# Editing a nanobody against the ABTB1 BTB domain

The target is the BTB domain of human ankyrin repeat and BTB/POZ domain-containing protein 1 (ABTB1).

Target sequence: SDVVFVVHGKPFRVHRCVLGARSAYFANMLDTKWKGKSVVVLRHPLINPVAFGALLQYLYTGRLDIGV

Starting nanobody, numbered sequentially rather than by an antibody scheme: QVQLVESGGGLVQAGASLRLSCAASGSYSDDDLRFMGWYRQAPGKQRELVAAIIVNYGIPNYADSVKGRFTISRDRAKNMVYLQMNSLKPEDTAVYYCNFLALGPYGEEESWGQGTQVTVSS

All structures and binding changes here are computed predictions, not laboratory measurements.

## F35N and L103F

The first candidate replaces binder Phe35, which rests on target Leu46, and binder Leu103, which meets target Tyr25 and Ile47. The pair is predicted to be strongly deleterious. No reliable complex emerges, so contacts cannot apportion blame. The starting design remains the incumbent.

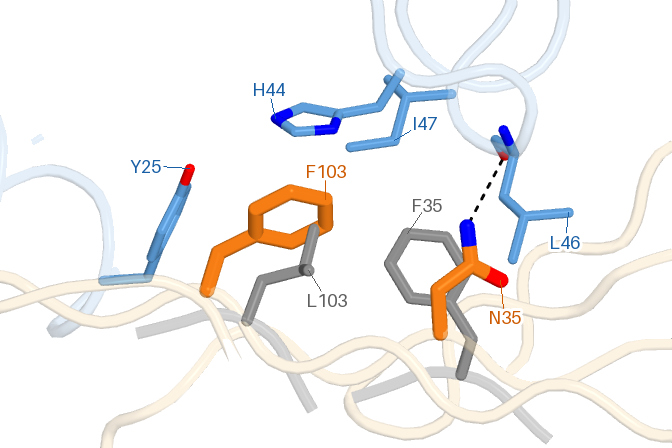
F35N and L103F near target Tyr25, His44, Leu46 and Ile47, with old side chains gray, new ones orange and target residues blue. The close-ups each come from a single predicted structure, whose polar contacts are dashed; the description keeps to bonds found in a majority of the models.

## Y57F and N61V

In CDR2, Tyr57 hydrogen-bonds to target Ser23 and lies against Leu55 and Tyr58, while Asn61 grazes target Asn48. The candidate is predicted to bind more tightly and becomes the incumbent. Phe57 keeps both helix contacts, and Val61 brushes target Leu46, Asn48 and Ala51. Burying a hydroxyl here may cost more than its hydrogen bond returns, though neither edit is isolated.

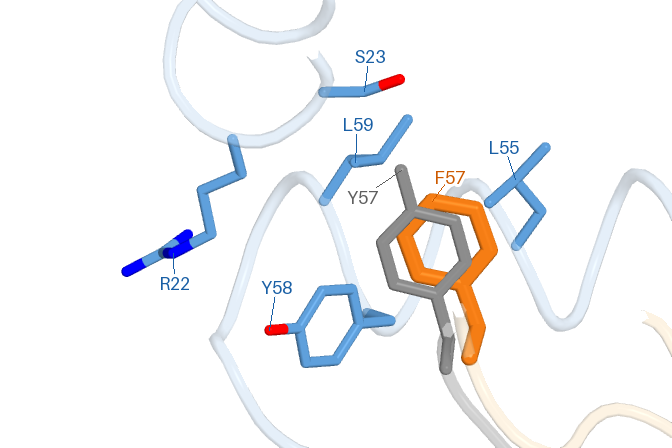
Y57F beside target Ser23, Leu55 and Tyr58.

## F57Y and I59V

Binder Phe57 contacts target Leu55 and Tyr58; binder Ile59 covers target Ala51, Ala54, Leu55 and Leu64. The candidate badly underperforms in silico and is dropped. The nanobody shifts, with Tyr57 adding target Leu64 and Val59 keeping only Ala54. The restored hydroxyl, thinner packing or both could be responsible.

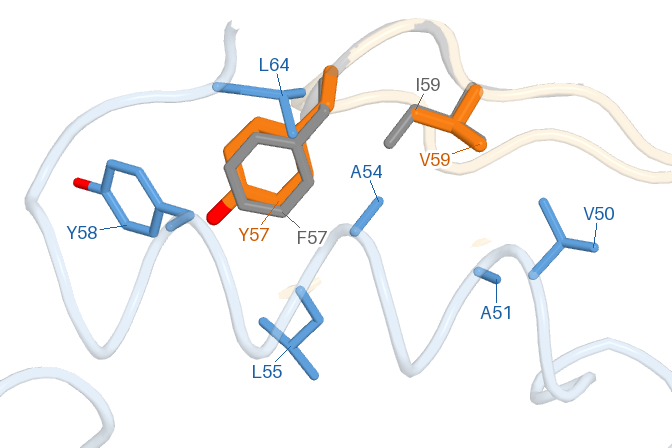
F57Y and I59V near target Ala54, Leu55, Tyr58 and Leu64, with the old binder superposed on the new pose.

## D31L and G104L

CDR1 Asp31 touches target Ala24 and shares a backbone hydrogen bond with Tyr25; CDR3 Gly104 skims target Tyr25 and Met29. The edits are predicted to weaken binding and are discarded. In a shifted pose, Leu31 has no stable partner and Leu104 only grazes target Tyr25, so the added hydrophobic surface probably goes unused.

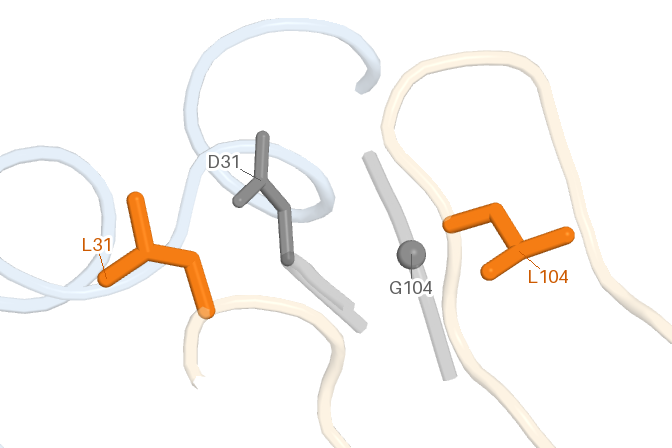
D31L and G104L, with the old binder overlaid on the new pose and no target residue near enough to draw.

## F35Y and A52S

Binder Phe35 sits on target Leu46 and Ile47, and binder Ala52 just reaches Leu46. Predicted binding is much weaker, so the incumbent stays. Tyr35 retains only target Ile47, and Ser52 makes no lasting contact. Both edits add hydroxyls, which plausibly suit this greasy loop poorly.

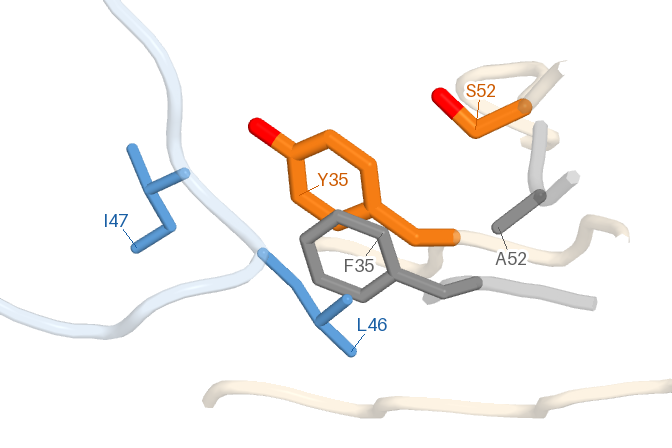
F35Y and A52S beside target Leu46 and Ile47.

## L33Y

Leu33 in CDR1 leans on target Tyr25. Its replacement is predicted to be strongly beneficial and is carried forward. The nanobody repositions, setting Tyr33 against target Leu55, Tyr58 and Leu59, and framework Tyr39 and Leu49 against target Pro45. The larger aromatic side chain likely fills the hydrophobic helix face better than leucine can.

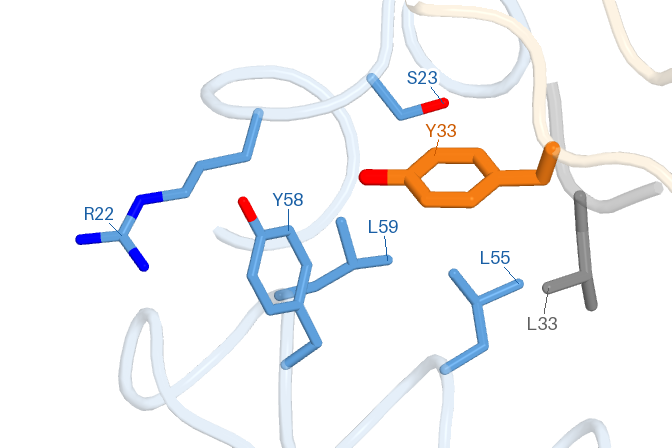
L33Y near target Leu55, Tyr58 and Leu59, with the old binder superposed on the new pose.

## V61F

Binder Val61 now contacts target Asn48 and Val50. The edit is predicted to be neutral and is not kept. Phe61 holds only Asn48, while binder Ala52 gains target Leu46, suggesting an even trade.

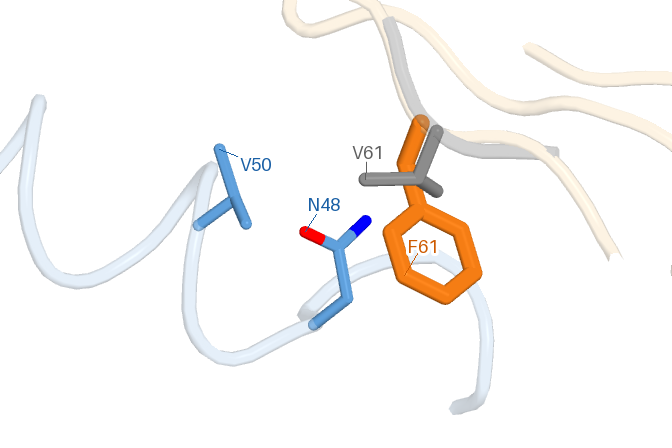
V61F beside target Asn48 and Val50.

## L101T

CDR3 Leu101 lies against target His44 and Ile47. This candidate underperforms in silico, leaving the incumbent in place. Thr101 keeps His44 but loses Ile47, and binder Phe57 loses target Ala54 and Leu55. Threonine is probably too short and polar, and new hydrogen bonds elsewhere apparently fail to compensate.

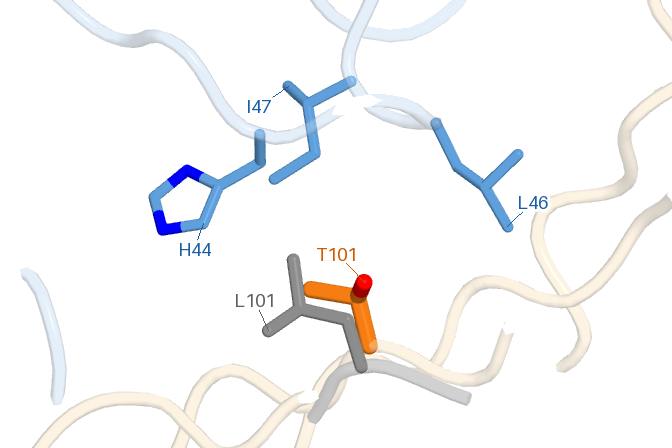
L101T near target His44, Leu46 and Ile47.

## D32I and G104I

Binder Asp32 has no persistent target partner, and Gly104 only brushes target Tyr25. Together the edits are predicted to strengthen binding, giving a new incumbent. Neither isoleucine adds a contact, but binder Tyr33 gains target Ser23 and a hydrogen bond to the Arg22 backbone, and binder Pro105 reaches target Ala24. The effect may be indirect, through loop shape, and cannot be assigned to either edit.

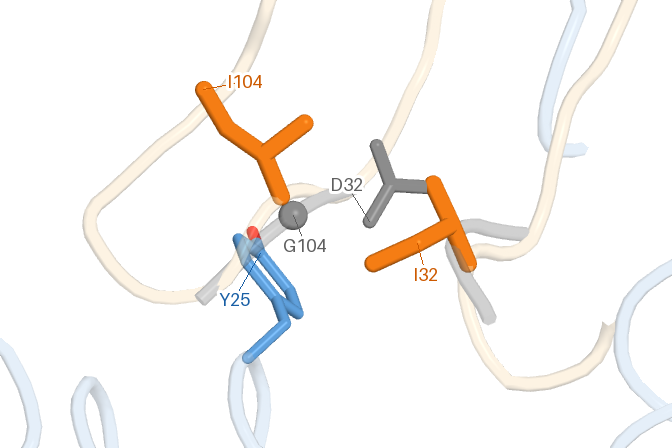
D32I and G104I, shown with target Tyr25.

## V61L

Binder Val61 still rests on target Asn48 and Val50. Predicted binding is essentially unchanged, and valine stays. Leu61 meets the same partners, so the extra length seems to offer nothing.

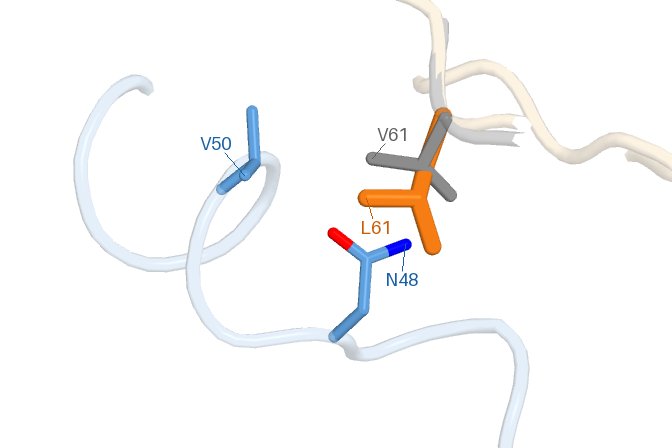
V61L beside target Asn48 and Val50.

## F57Y and L101F

Binder Phe57 nestles among target Ala54, Leu55, Tyr58 and Leu64; binder Leu101 meets target His44 and Ile47. The candidate is predicted to bind far more weakly and is set aside. Phe101 keeps both partners, but Tyr57 loses target Leu55, and binder Tyr33 loses its hydrogen bond. The new hydroxyl may disturb the helix patch, although bulk at 101 could also contribute.

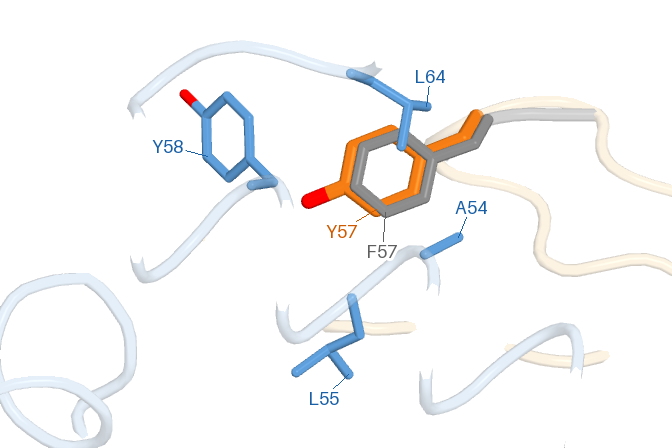
F57Y among target Ala54, Leu55, Tyr58 and Leu64.

## Y33F and F57Y

Binder Tyr33 bonds to the target Arg22 backbone and contacts Ser23, Leu55, Tyr58 and Leu59, sharing the helix with binder Phe57. Moving the hydroxyl between the rings is predicted to be strongly deleterious, and the incumbent stands. Phe33 keeps only target Leu55 and Tyr58, and Tyr57 only Leu64. Poorer packing by both rings is the likely cause.

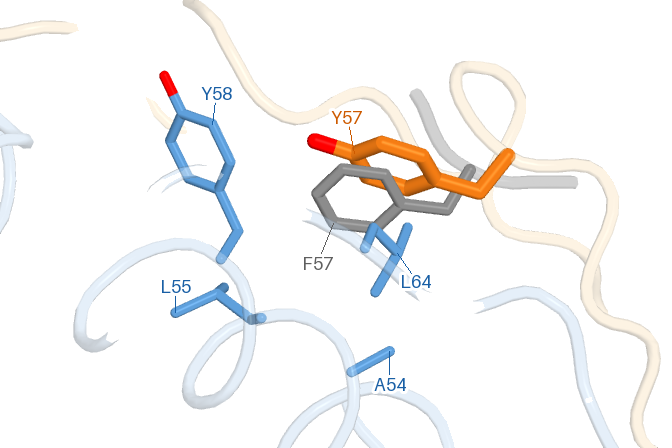
F57Y, shown with target Ala54, Leu55, Tyr58 and Leu64.

## P105Y

CDR3 Pro105 touches target Ala24, and its backbone hydrogen-bonds to target Asn28. The candidate matches the incumbent in silico and is not adopted. Tyr105 preserves both interactions, which evidently do not require proline.

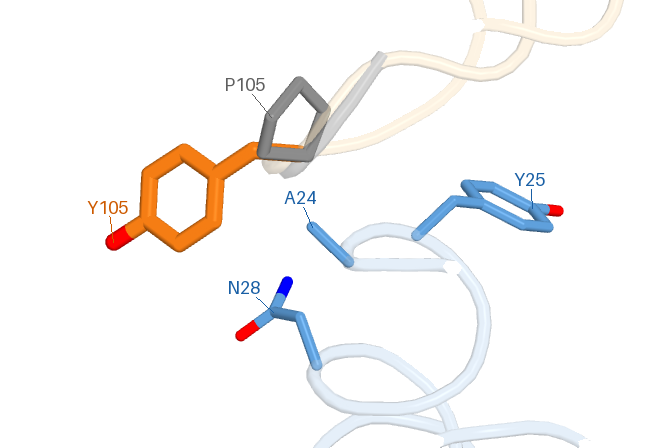
P105Y near target Ala24, Tyr25 and Asn28.

## Y33F and I59L

Binder Tyr33 links the target Arg22 backbone to the Leu55 helix, while binder Ile59 now only skims target Val50, Ala54 and Leu64. The pair is predicted to be neutral, so neither edit is kept. Phe33 loses the hydrogen bond and target Ser23, but holds the helix and adds Phe26; binder Leu59 engages target Val50 and Ile66. New packing may offset the lost bond. This also points toward F57Y as the liability in the earlier Y33F pairing, without proving it.

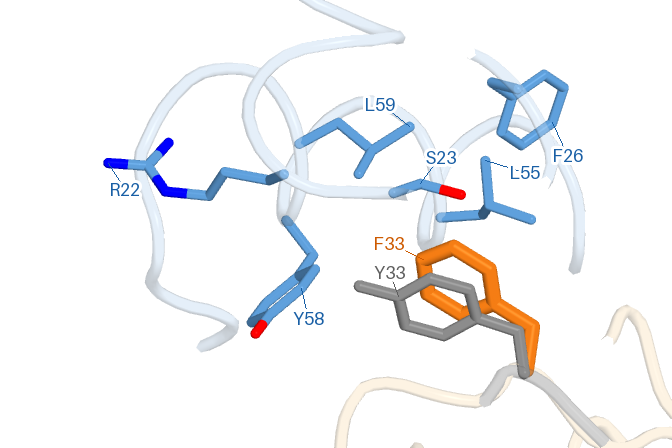
Y33F among target Arg22, Phe26, Leu55, Tyr58 and Leu59.

## I54W and G107V

CDR2 Ile54 sits on target Ala51, and CDR3 Gly107 grazes target Tyr25. These edits are predicted to weaken binding sharply and are rejected. Trp54 spreads over target Ala54, Leu55, Tyr58 and Leu64, while binder Tyr33, Phe35 and Phe57 each give up some helix contact. Tryptophan probably crowds those rings, though Val107, still only grazing Tyr25, might also strain its loop.

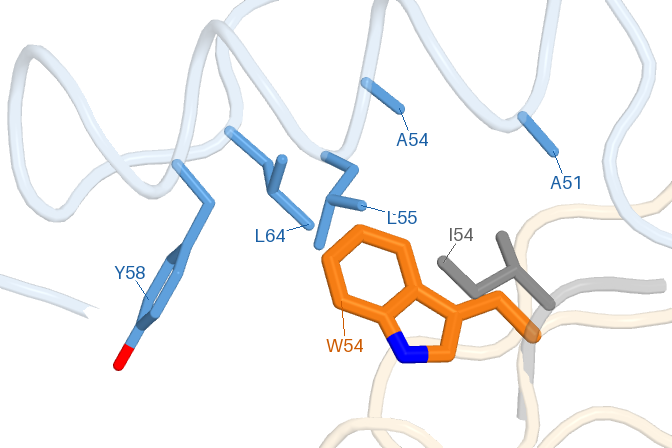
I54W near target Ala51, Ala54, Leu55, Tyr58 and Leu64.

## Y106W and E108D

In CDR3, Tyr106 brushes target Asn28, and Glu108 both lies against and hydrogen-bonds to target Tyr25. The candidate performs about equally in silico, and the incumbent remains. Trp106 stays peripheral and Asp108 keeps only the hydrogen bond, suggesting that glutamate's packing matters little.

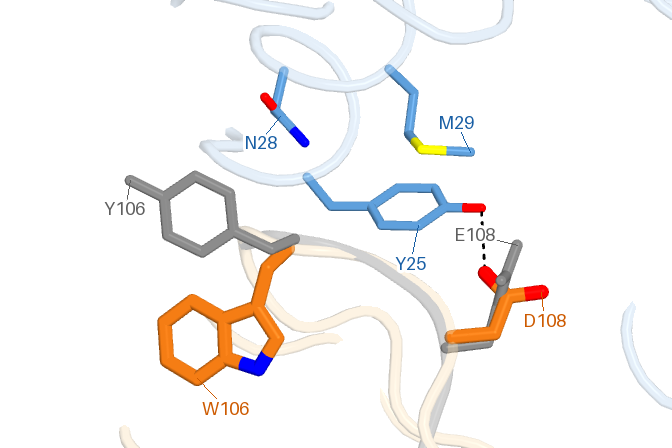
Y106W and E108D near target Tyr25, Asn28 and Met29.

## The resulting design and what the predictions favor

The best design carries D32I, L33Y, Y57F, N61V and G104I. It is predicted to bind far more tightly than the starting nanobody, with a confidently modelled interface.

Final sequence: QVQLVESGGGLVQAGASLRLSCAASGSYSDDIYRFMGWYRQAPGKQRELVAAIIVNFGIPVYADSVKGRFTISRDRAKNMVYLQMNSLKPEDTAVYYCNFLALIPYGEEESWGQGTQVTVSS

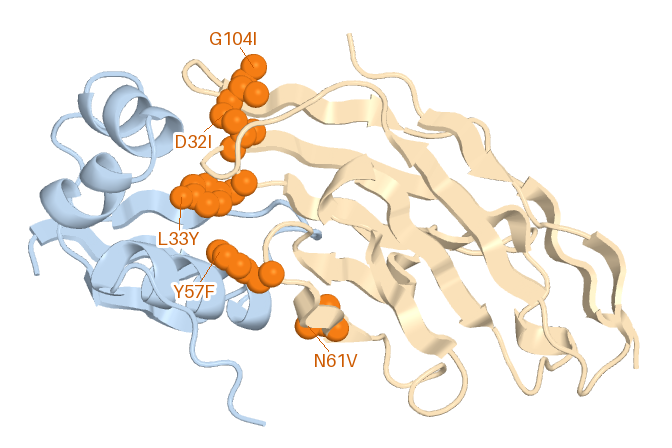
The whole final complex, with the target pale blue, the binder pale orange and side chains that differ from the start as orange spheres.

The predictions favor aromatic rings at binder positions 33 and 57, covering the target helix around Leu55 and Tyr58. Tyrosine at 33 gives the clearest single gain, and phenylalanine is tolerated there alongside I59L. At 57 they favor phenylalanine: every return to tyrosine fares much worse, though always with a second edit.

Against the target loop from His44 to Ile47, they favor hydrophobic side chains, namely binder Phe35 and Leu101. Binder position 61 accepts valine, leucine or phenylalanine, and positions 105, 106 and 108 tolerate the substitutions tried. Isoleucines at 32 and 104 are favored as a pair, despite little direct contact.

The predictions disfavor shrinking binder Leu101 to threonine. On the weaker evidence of paired edits, they also argue against polar groups at binder position 35, leucine in place of Asp31, and a bulky residue at 54 that competes for helix surface already covered.